The target is lipoprotein LppR from Mycobacterium, or possibly one domain of it.

Target sequence: MKVDDVDEGVVALPSAAAADDLFARFSAQWKECDGTTLTVPASAFGQRSITDVRVADSVVAATVSLRRGTHSILASVPQARAVGVRGNCVVEVAVTFFGITHPSDQGSADISTSAVDIAHAMMDRISELS

Starting minibinder: MAVVRRREFPPVIVELRDGDDPIPVRARPTVTPLDDGVLVVRVSHKFPRDSRSPSNAALIDLVQFVRVRTPDGRIVVAVADPDDELDL

Co-folded model of the target and the binder:
């Protein structure tokens, strides 16, 4: 799929226990939202459908479909999301794709694995820098 | 409650390598210190519409760190320019 944006974030917390607690809260919230549609006010892509929530290897991941506001049924914007935990840090990744992907895009990032792979790379770098 | 000082840095171009041609990615780092020793570092990356889409392996190379030294001596940063170091 064709990548539009990649957002990477690191939250450094006072302790590993604080980071673990934050990760557990994200994971629980995402599992609760799996299969739902949320509305985010004041966003051009305010409708967000959450699917494929999964947890493995200290990472929670999901697929998000972003839609423009009311009356738009034509295009959604796919987004891969992942949150991971390592040491005192929580990492967050969002990979946003274009809503129109040509099947011939070879070597394109995969929505099912792209955010997870980046999250693990960030977690590995945090371990190296600790 | 301590005062939050969000720092937004100028955008930089990161040349992402994926095969023959590099992809010029526009990266914008931000650093937000919060209460109780919490630090948030973010980098947003915008890809050009006309370039080839990268693979997962190429996207991993976006993971670069500017070192930010916190008051307790921790160094945790992710930014587009690996040679930068920020003090808070």
């Amino acid at each position: 799929m064709k990548v539009d944006d990649v957002d990477e974030g690191v939250v450094a917390l006072p302790s590993a226990a604080a980071a673990d607690d934050l990760f557990a809260r994200f994971s629980a919230q995402w599992k609760e939202c799996d299969g739902t549609t949320l509305t985010v006010p004041a966003s051009a892509f305010g409708q967000r459908s959450i699917t494929d929530v999964r947890v493995a290897d200290s990472v929670v991941a999901a697929t998000v479909s972003l839609r423009r506001g009311t009356h738009s049924i034509l295009a959604s914007v796919p987004q891969a999301r992942a949150v991971g935990v390592r040491g005192n840090c929580v990492v967050e990744v969002a990979v946003t794709f274009f809503g129109i992907t040509h099947p011939s895009d070879q070597g394109s990032a995969d929505i099912s694995t792209s955010a997870v792979d980046i999250a693990h790379a960030m977690m590995d770098r945090i371990s190296e820098l600790s | 409650m301590a005062v939050v000082r969000r720092r937004e840095f100028p955008p930089v171009i990161v040349e992402l390598r994926d095969g023959d041609d590099p992809i010029p990615v526009r990266a914008r780092p931000t650093v937000t210190p919060l209460d109780d020793g919490v630090l948030v570092v973010r980098v947003s990356h915008k890809f050009p519409r006309d370039s080839r889409s990268p693979s997962n392996a190429a996207l991993i190379d976006l993971v670069q760190f500017v070192r930010v030294r916190t008051p307790d001596g921790r160094i945790v940063v992710a930014v587009a320019d690996p040679d930068d170091e920020l003090d808070l």

All structures and binding effects described here are computed predictions, and none has been measured.

What does S55→M do to predicted affinity for the target?

Prediction: It reduces it sharply, and no reliable bound structure emerges. The binder's S55 lies in a loop that grazes target G107, S108 and A109, where a long, nonpolar methionine may be hard to accommodate. The starting design remains the template, the best design so far on which each variant is built.

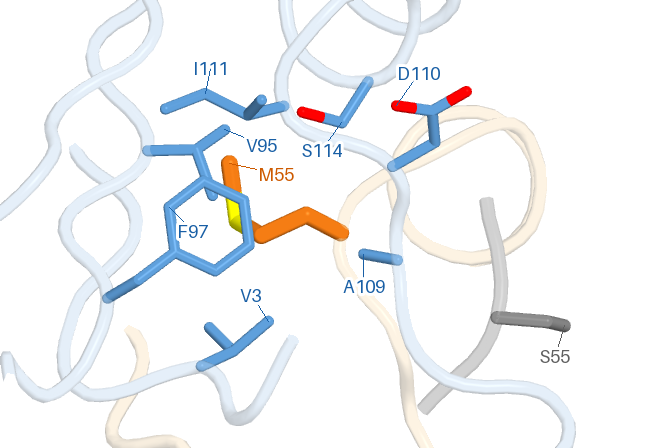
S55→M overlaid on the template's pose near target A109, D110 and I111, with the old side chain gray, the new one orange and target residues blue. These views use one predicted model apiece and draw its polar contacts as dashes; the text goes by what most predictions agree on, which may be fewer bonds.

If the I60→V variant were made, would its modelled grip loosen?

Prediction: No, it stays about the same. In the binder's first helix, I60 rests against target D117 and A121. The shorter valine keeps only D117, while the binder's V63 gains a backbone hydrogen bond to target R125, which may compensate. The template keeps isoleucine.

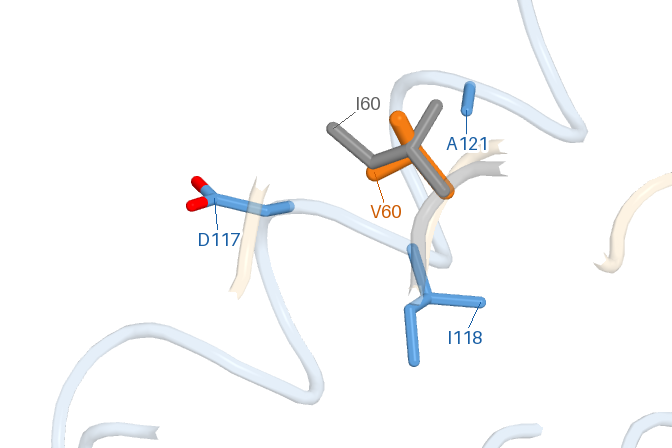
I60→V beside target D117, I118 and A121.

Does V38→L + V40→L + S55→A + V63→L undermine the template's predicted binding?

Prediction: Yes, severely, leaving no credible pose. In the template, V38 and V40 of the fourth strand lie by target V11, loop residue V63 meets target A121 and M122, and S55 skims a target loop. Larger leucines could crowd these sites, and alanine removes a hydroxyl, but no single replacement can be blamed. All are dropped.

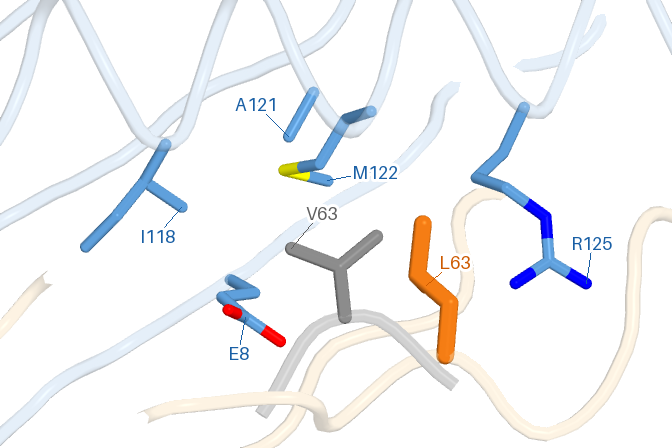
V63→L overlaid on the template's pose near target A121, M122 and R125.

How does L39→V affect predicted affinity?

Prediction: It leaves it essentially alone. This strand position hydrogen-bonds to target A12 backbone to backbone, which either residue can do. The binder's I75 and V76 gain contacts with target A12 and I126, respectively, without evident benefit, so leucine stays.

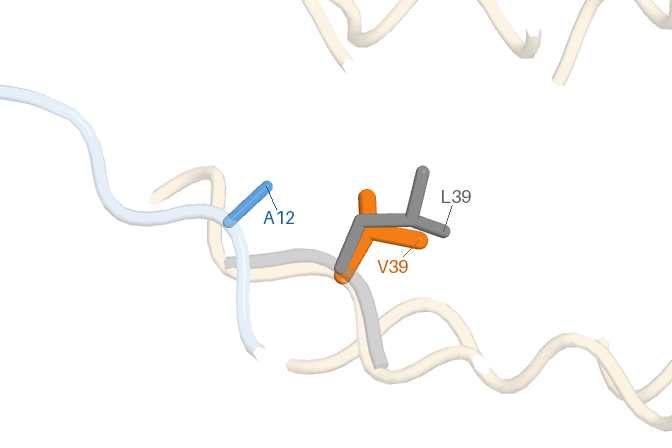
L39→V beside target A12.

Would the A78→F variant lose its modelled grip?

Prediction: No, it holds about as well. Neither residue makes lasting contact with the target from this spot in the binder's sixth strand, so the ring adds no packing. The binder's F65 loses target L129 at no apparent cost. The template is unchanged.

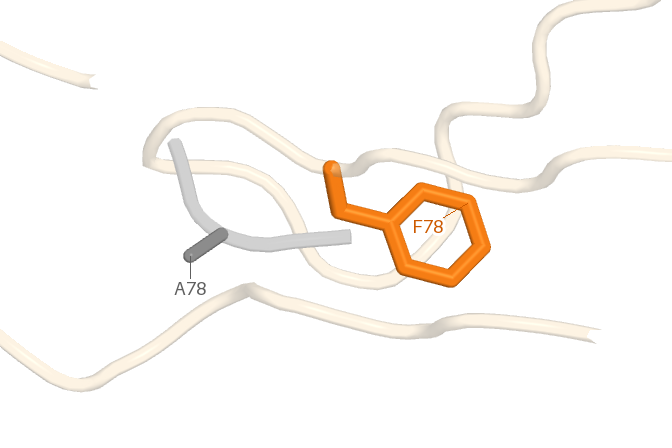
A78→F with the earlier binder overlaid on the variant's pose and no target residue near enough to draw.

Does V38→T + K46→R + S53→P + D81→G undercut the template's computed binding?

Prediction: No, it builds on it, and this variant becomes the template. In the binder's loop, P53 gives up serine's hydrogen bonds to the backbone of target M1 and V3 and nestles against target M1, K2 and D105. Proline may help by stiffening that loop. In the fourth strand, R46 shifts a salt bridge from target D4 to D5, and T38 makes only glancing contact. G81 has no persistent partner, though removing aspartate could ease repulsion from this acidic target. Credit belongs to the set.

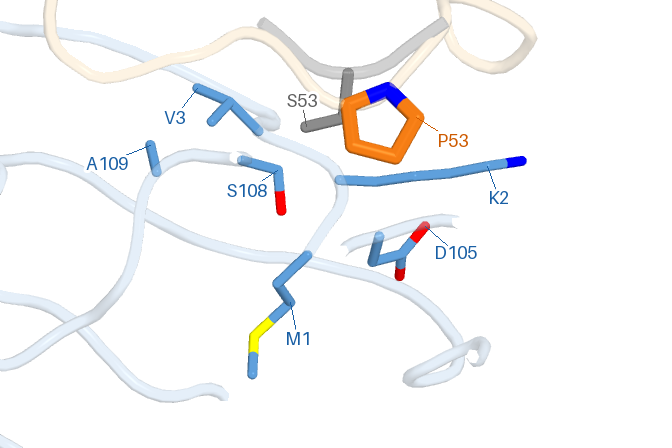
S53→P among target M1, K2, V3 and D105.

What does D61→G + F65→P do to predicted affinity?

Prediction: It raises it, and both replacements enter the template. Helix position 61 stays off the target, while P65 in the fifth strand touches target R125 as phenylalanine did. The new contacts arise in the sixth strand, where V79 meets target R125 and A80 meets target E8. The pair may let that strand settle closer, though their separate roles are unknown.

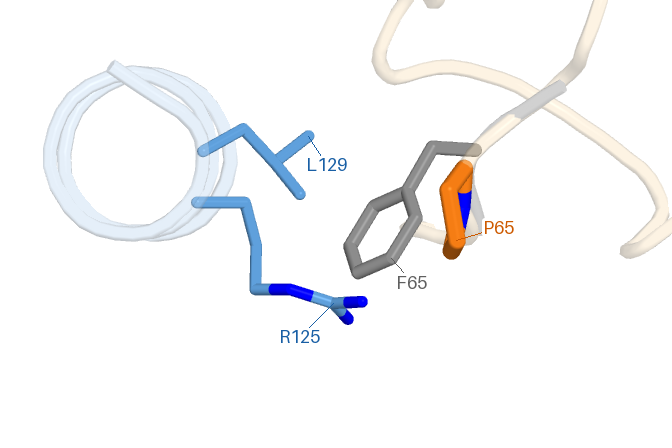
F65→P near target R125 and L129.

If L39→V were made in this template, would the modelled grip slacken?

Prediction: No, it is much the same. The backbone bond to target A12 persists, and the binder's P53 regains a contact with target D105 that had lapsed. Leucine is retained.

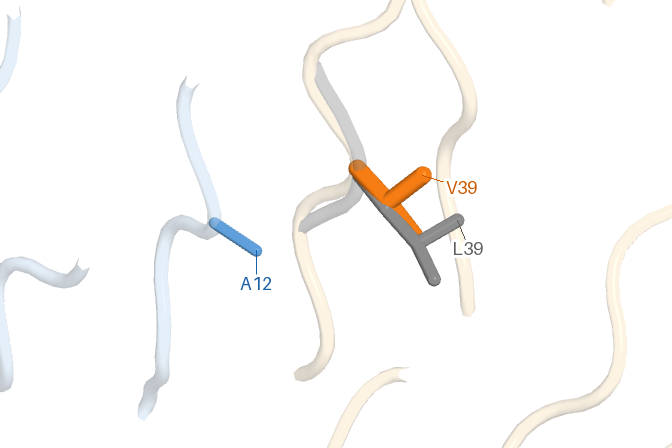
L39→V next to target A12.

Does P33→L undermine what the template is predicted to do well?

Prediction: No, it improves on it, and L33 is carried forward. Neither residue engages the target from the binder's third strand, and the only contact gained is between the binder's A80 and target G9. Leucine restores the backbone NH that proline lacks and might steady the binder's sheet, but the contacts do not really explain the gain.

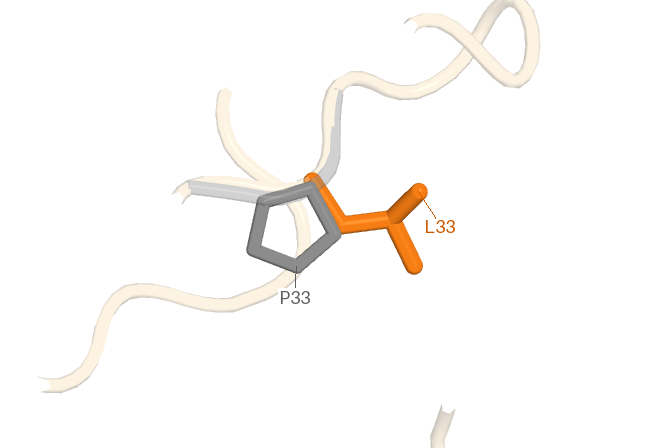
P33→L, with no target residue within drawing range.

What happens to predicted affinity with P53→W + A80→N?

Prediction: It falls, and the variant is discarded. W53 spreads along target S104 through G107 but leaves M1. N80 hydrogen-bonds to the backbone of target E8 and reaches target V10 and M122. Meanwhile, the binder's A78 loses target V10, and G81 loses its backbone bond to target E8. The larger side chains may gain contacts by displacing their neighbors.

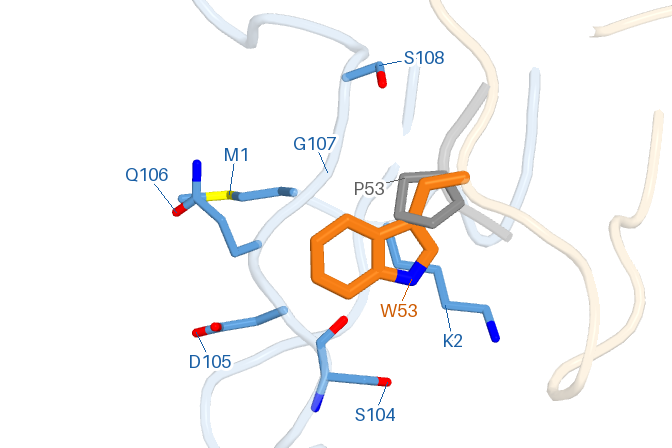
P53→W near target M1, K2 and S104 through S108.

Would the L62→Y + V63→R variant lose its modelled hold?

Prediction: Yes, its hold loosens, so neither is kept. At the end of the binder's helix, L62 lies against target V6, a contact tyrosine fails to make. R63 forms a salt bridge with target E8 but abandons M122, and the binder's P54 loses its backbone bond to target A109. The new charge pair apparently cannot offset the disturbed fit.

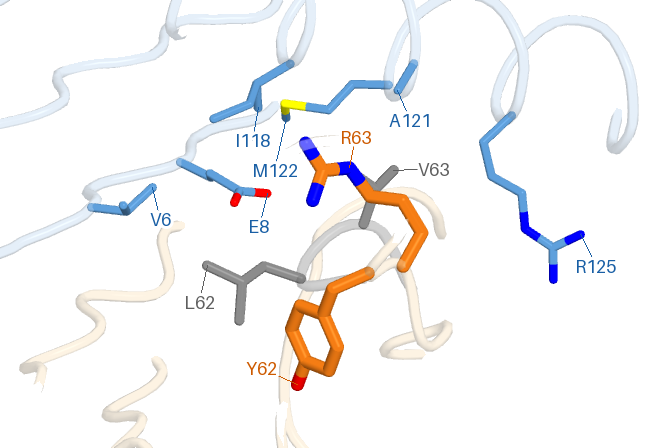
L62→Y + V63→R near target V6, E8, A121 and M122.

Does L62→F alone undermine the template's predicted binding?

Prediction: Yes, it weakens it, and leucine stays. Phenylalanine also misses target V6, while the binder's H45 loses its packing with target E8 and I60 loses target A121. Since phenylalanine is nonpolar too, the trouble is probably shape: a flat ring seems to fit worse than branched leucine.

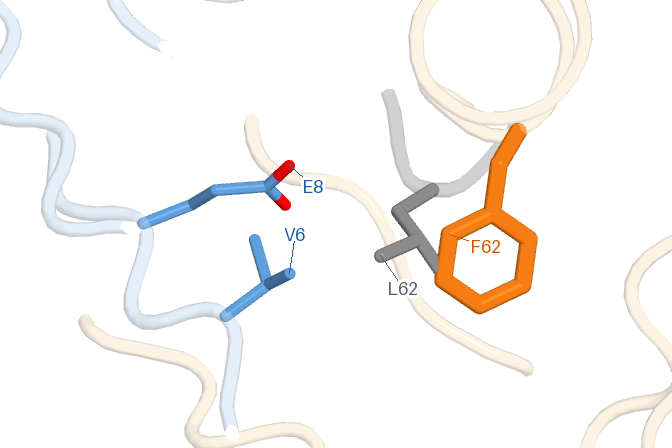
L62→F near target V6 and E8.

What does S44→T + L62→H + P65→H + V76→P do to predicted affinity?

Prediction: It reduces it, and the template stands. In the binder's strands, T44 gains a hydrogen bond to target D7 and P76 reaches target L129, but H65 loses proline's light touch on target R125. H62, like the other rings tried there, misses target V6. It is a plausible culprit, although this variant does not isolate it.

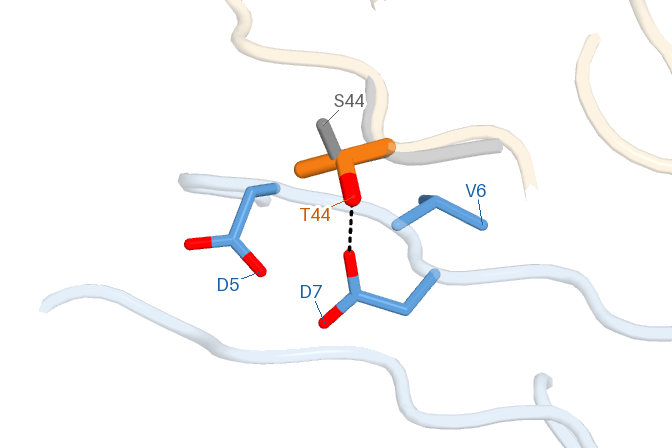
S44→T alongside target D5, V6 and D7.

If P53→D + N56→I + P65→Y + A80→F were made, would the modelled grip loosen?

Prediction: Yes, greatly, and the set is rejected. In the binder's helix, isoleucine cannot reproduce the side-chain hydrogen bonds from N56 to target T113 and D117. F80 loses alanine's contacts with target E8 and G9, and P54 loses its backbone bond to target A109. New hydrogen bonds, from D53 to the backbone of target V3 and S108 and from Y65 to target E128, do not rescue it. The losses at 56 and 80 are likely contributors.

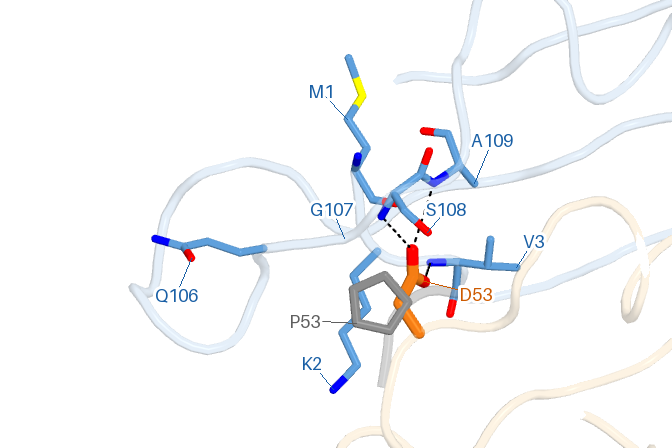
P53→D near target K2, V3, G107 and S108.

Does H45→L erode the template's computed binding?

Prediction: No, it keeps pace. Leucine preserves this strand position's backbone pairing and packing with target V6, while giving up histidine's extra hydrogen bond to V6 and its contact with target E8. The binder's L62 also loses target V6, so that contact alone may not explain the results with rings at 62. Histidine remains.

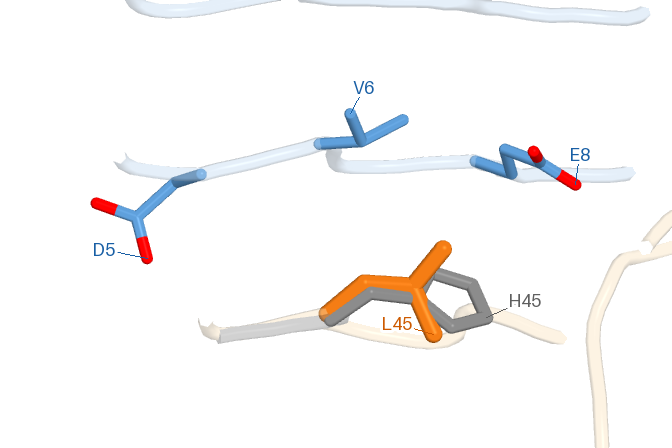
H45→L beside target D5, V6 and E8.

How does S51→N + S55→N change predicted affinity?

Prediction: Hardly at all, and the serines stay. Both binder loop positions remain peripheral, with N51 brushing target K2 and N55 brushing target S108 and A109. Set beside the methionine result, this suggests that position 55 accepts a compact polar side chain more readily than a long, nonpolar one.

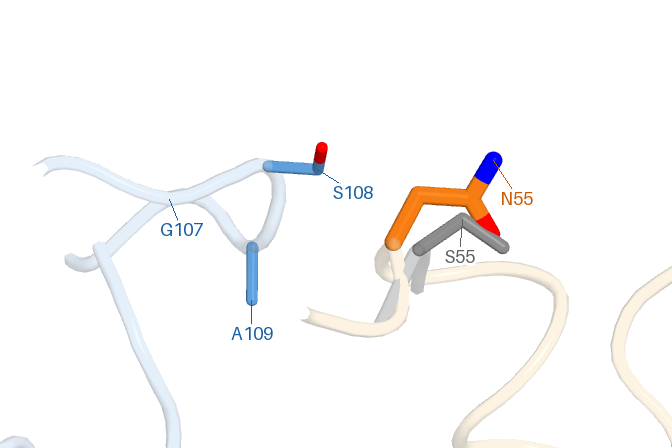
S55→N near target G107, S108 and A109.

Would the S44→A variant lose its modelled grip?

Prediction: No, the grip is about the same. Serine in this binder strand only skims target D5, V6 and D7, and alanine still skims the last two, so the hydroxyl seems dispensable. The template keeps S44.

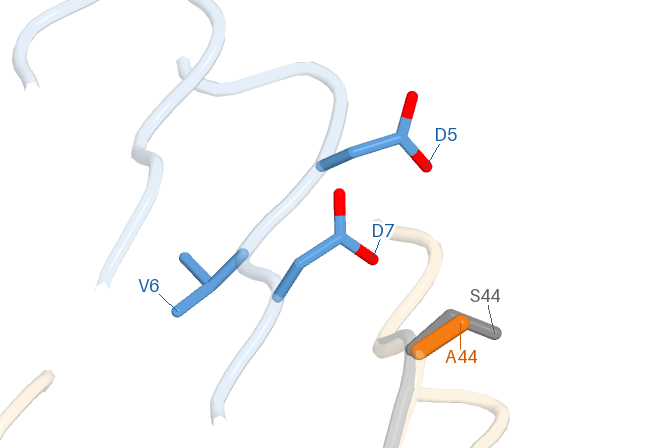
S44→A next to target D5, V6 and D7.

Does L39→V undermine the present template's predicted binding?

Prediction: No, it stays level and is not adopted. The backbone bond to target A12 again survives, and the binder's A80 loses target G9 without evident cost.

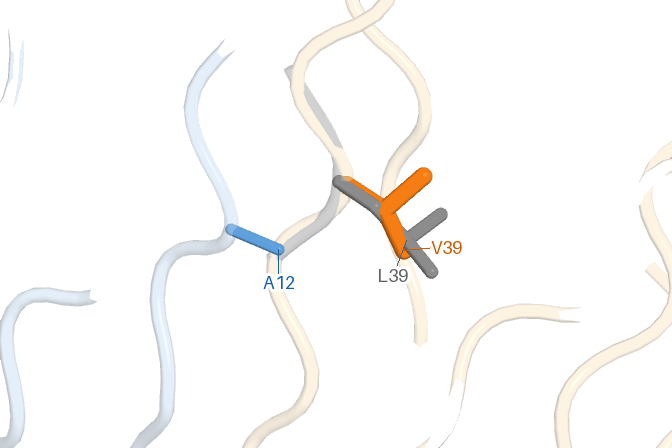
L39→V adjacent to target A12.

The best design overall carries P33→L + V38→T + K46→R + S53→P + D61→G + F65→P + D81→G. It is predicted to bind far better than the starting design, with a confidently modelled interface.

Final minibinder: MAVVRRREFPPVIVELRDGDDPIPVRARPTVTLLDDGTLVVRVSHRFPRDSRPPSNAALIGLVQPVRVRTPDGRIVVAVAGPDDELDL

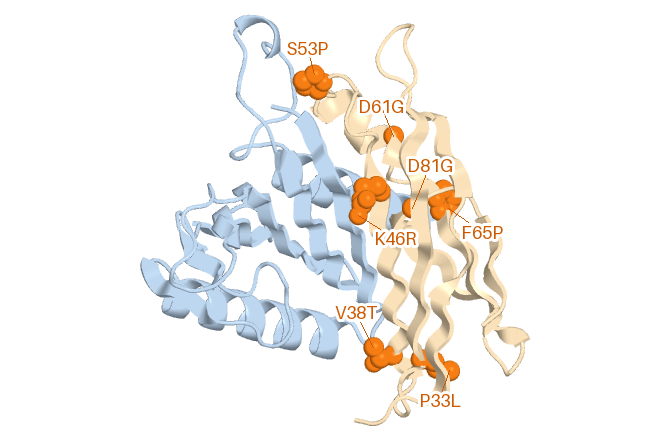
The whole final complex, with the target pale blue, the binder pale orange and side chains that differ from the start as orange spheres.

The predictions favor a binder that pairs a strand with the target's N-terminal strand. Binder positions 39, 41, 43, 45 and 47 make backbone hydrogen bonds to target A12, V10, E8, V6 and D4, respectively, and the side chains at 39 and 45 have some latitude. Nonpolar V40 covers target V11, F47 covers target V3 and V6, and positively charged R42 pairs with target E92.

Beyond that strand, the favored design has prolines at 53 and 54 against the target's N-terminus, and N56 hydrogen-bonding to target T113 and D117. Aliphatic L59, I60, V63, V77 and V79 line the target's helix from I118 to L129, while small A80 and G81 lie close to target E8. Leucine at 33 helps without touching the target.

The predictions argue against methionine at 55 and rings at 62. Less certainly, since these replacements come only in combinations, they discourage enlarging 40, 53, 63 or 80 and removing the polar side chain at 56. Extra hydrogen bonds or salt bridges appear to be a poor trade when they disturb the existing fit.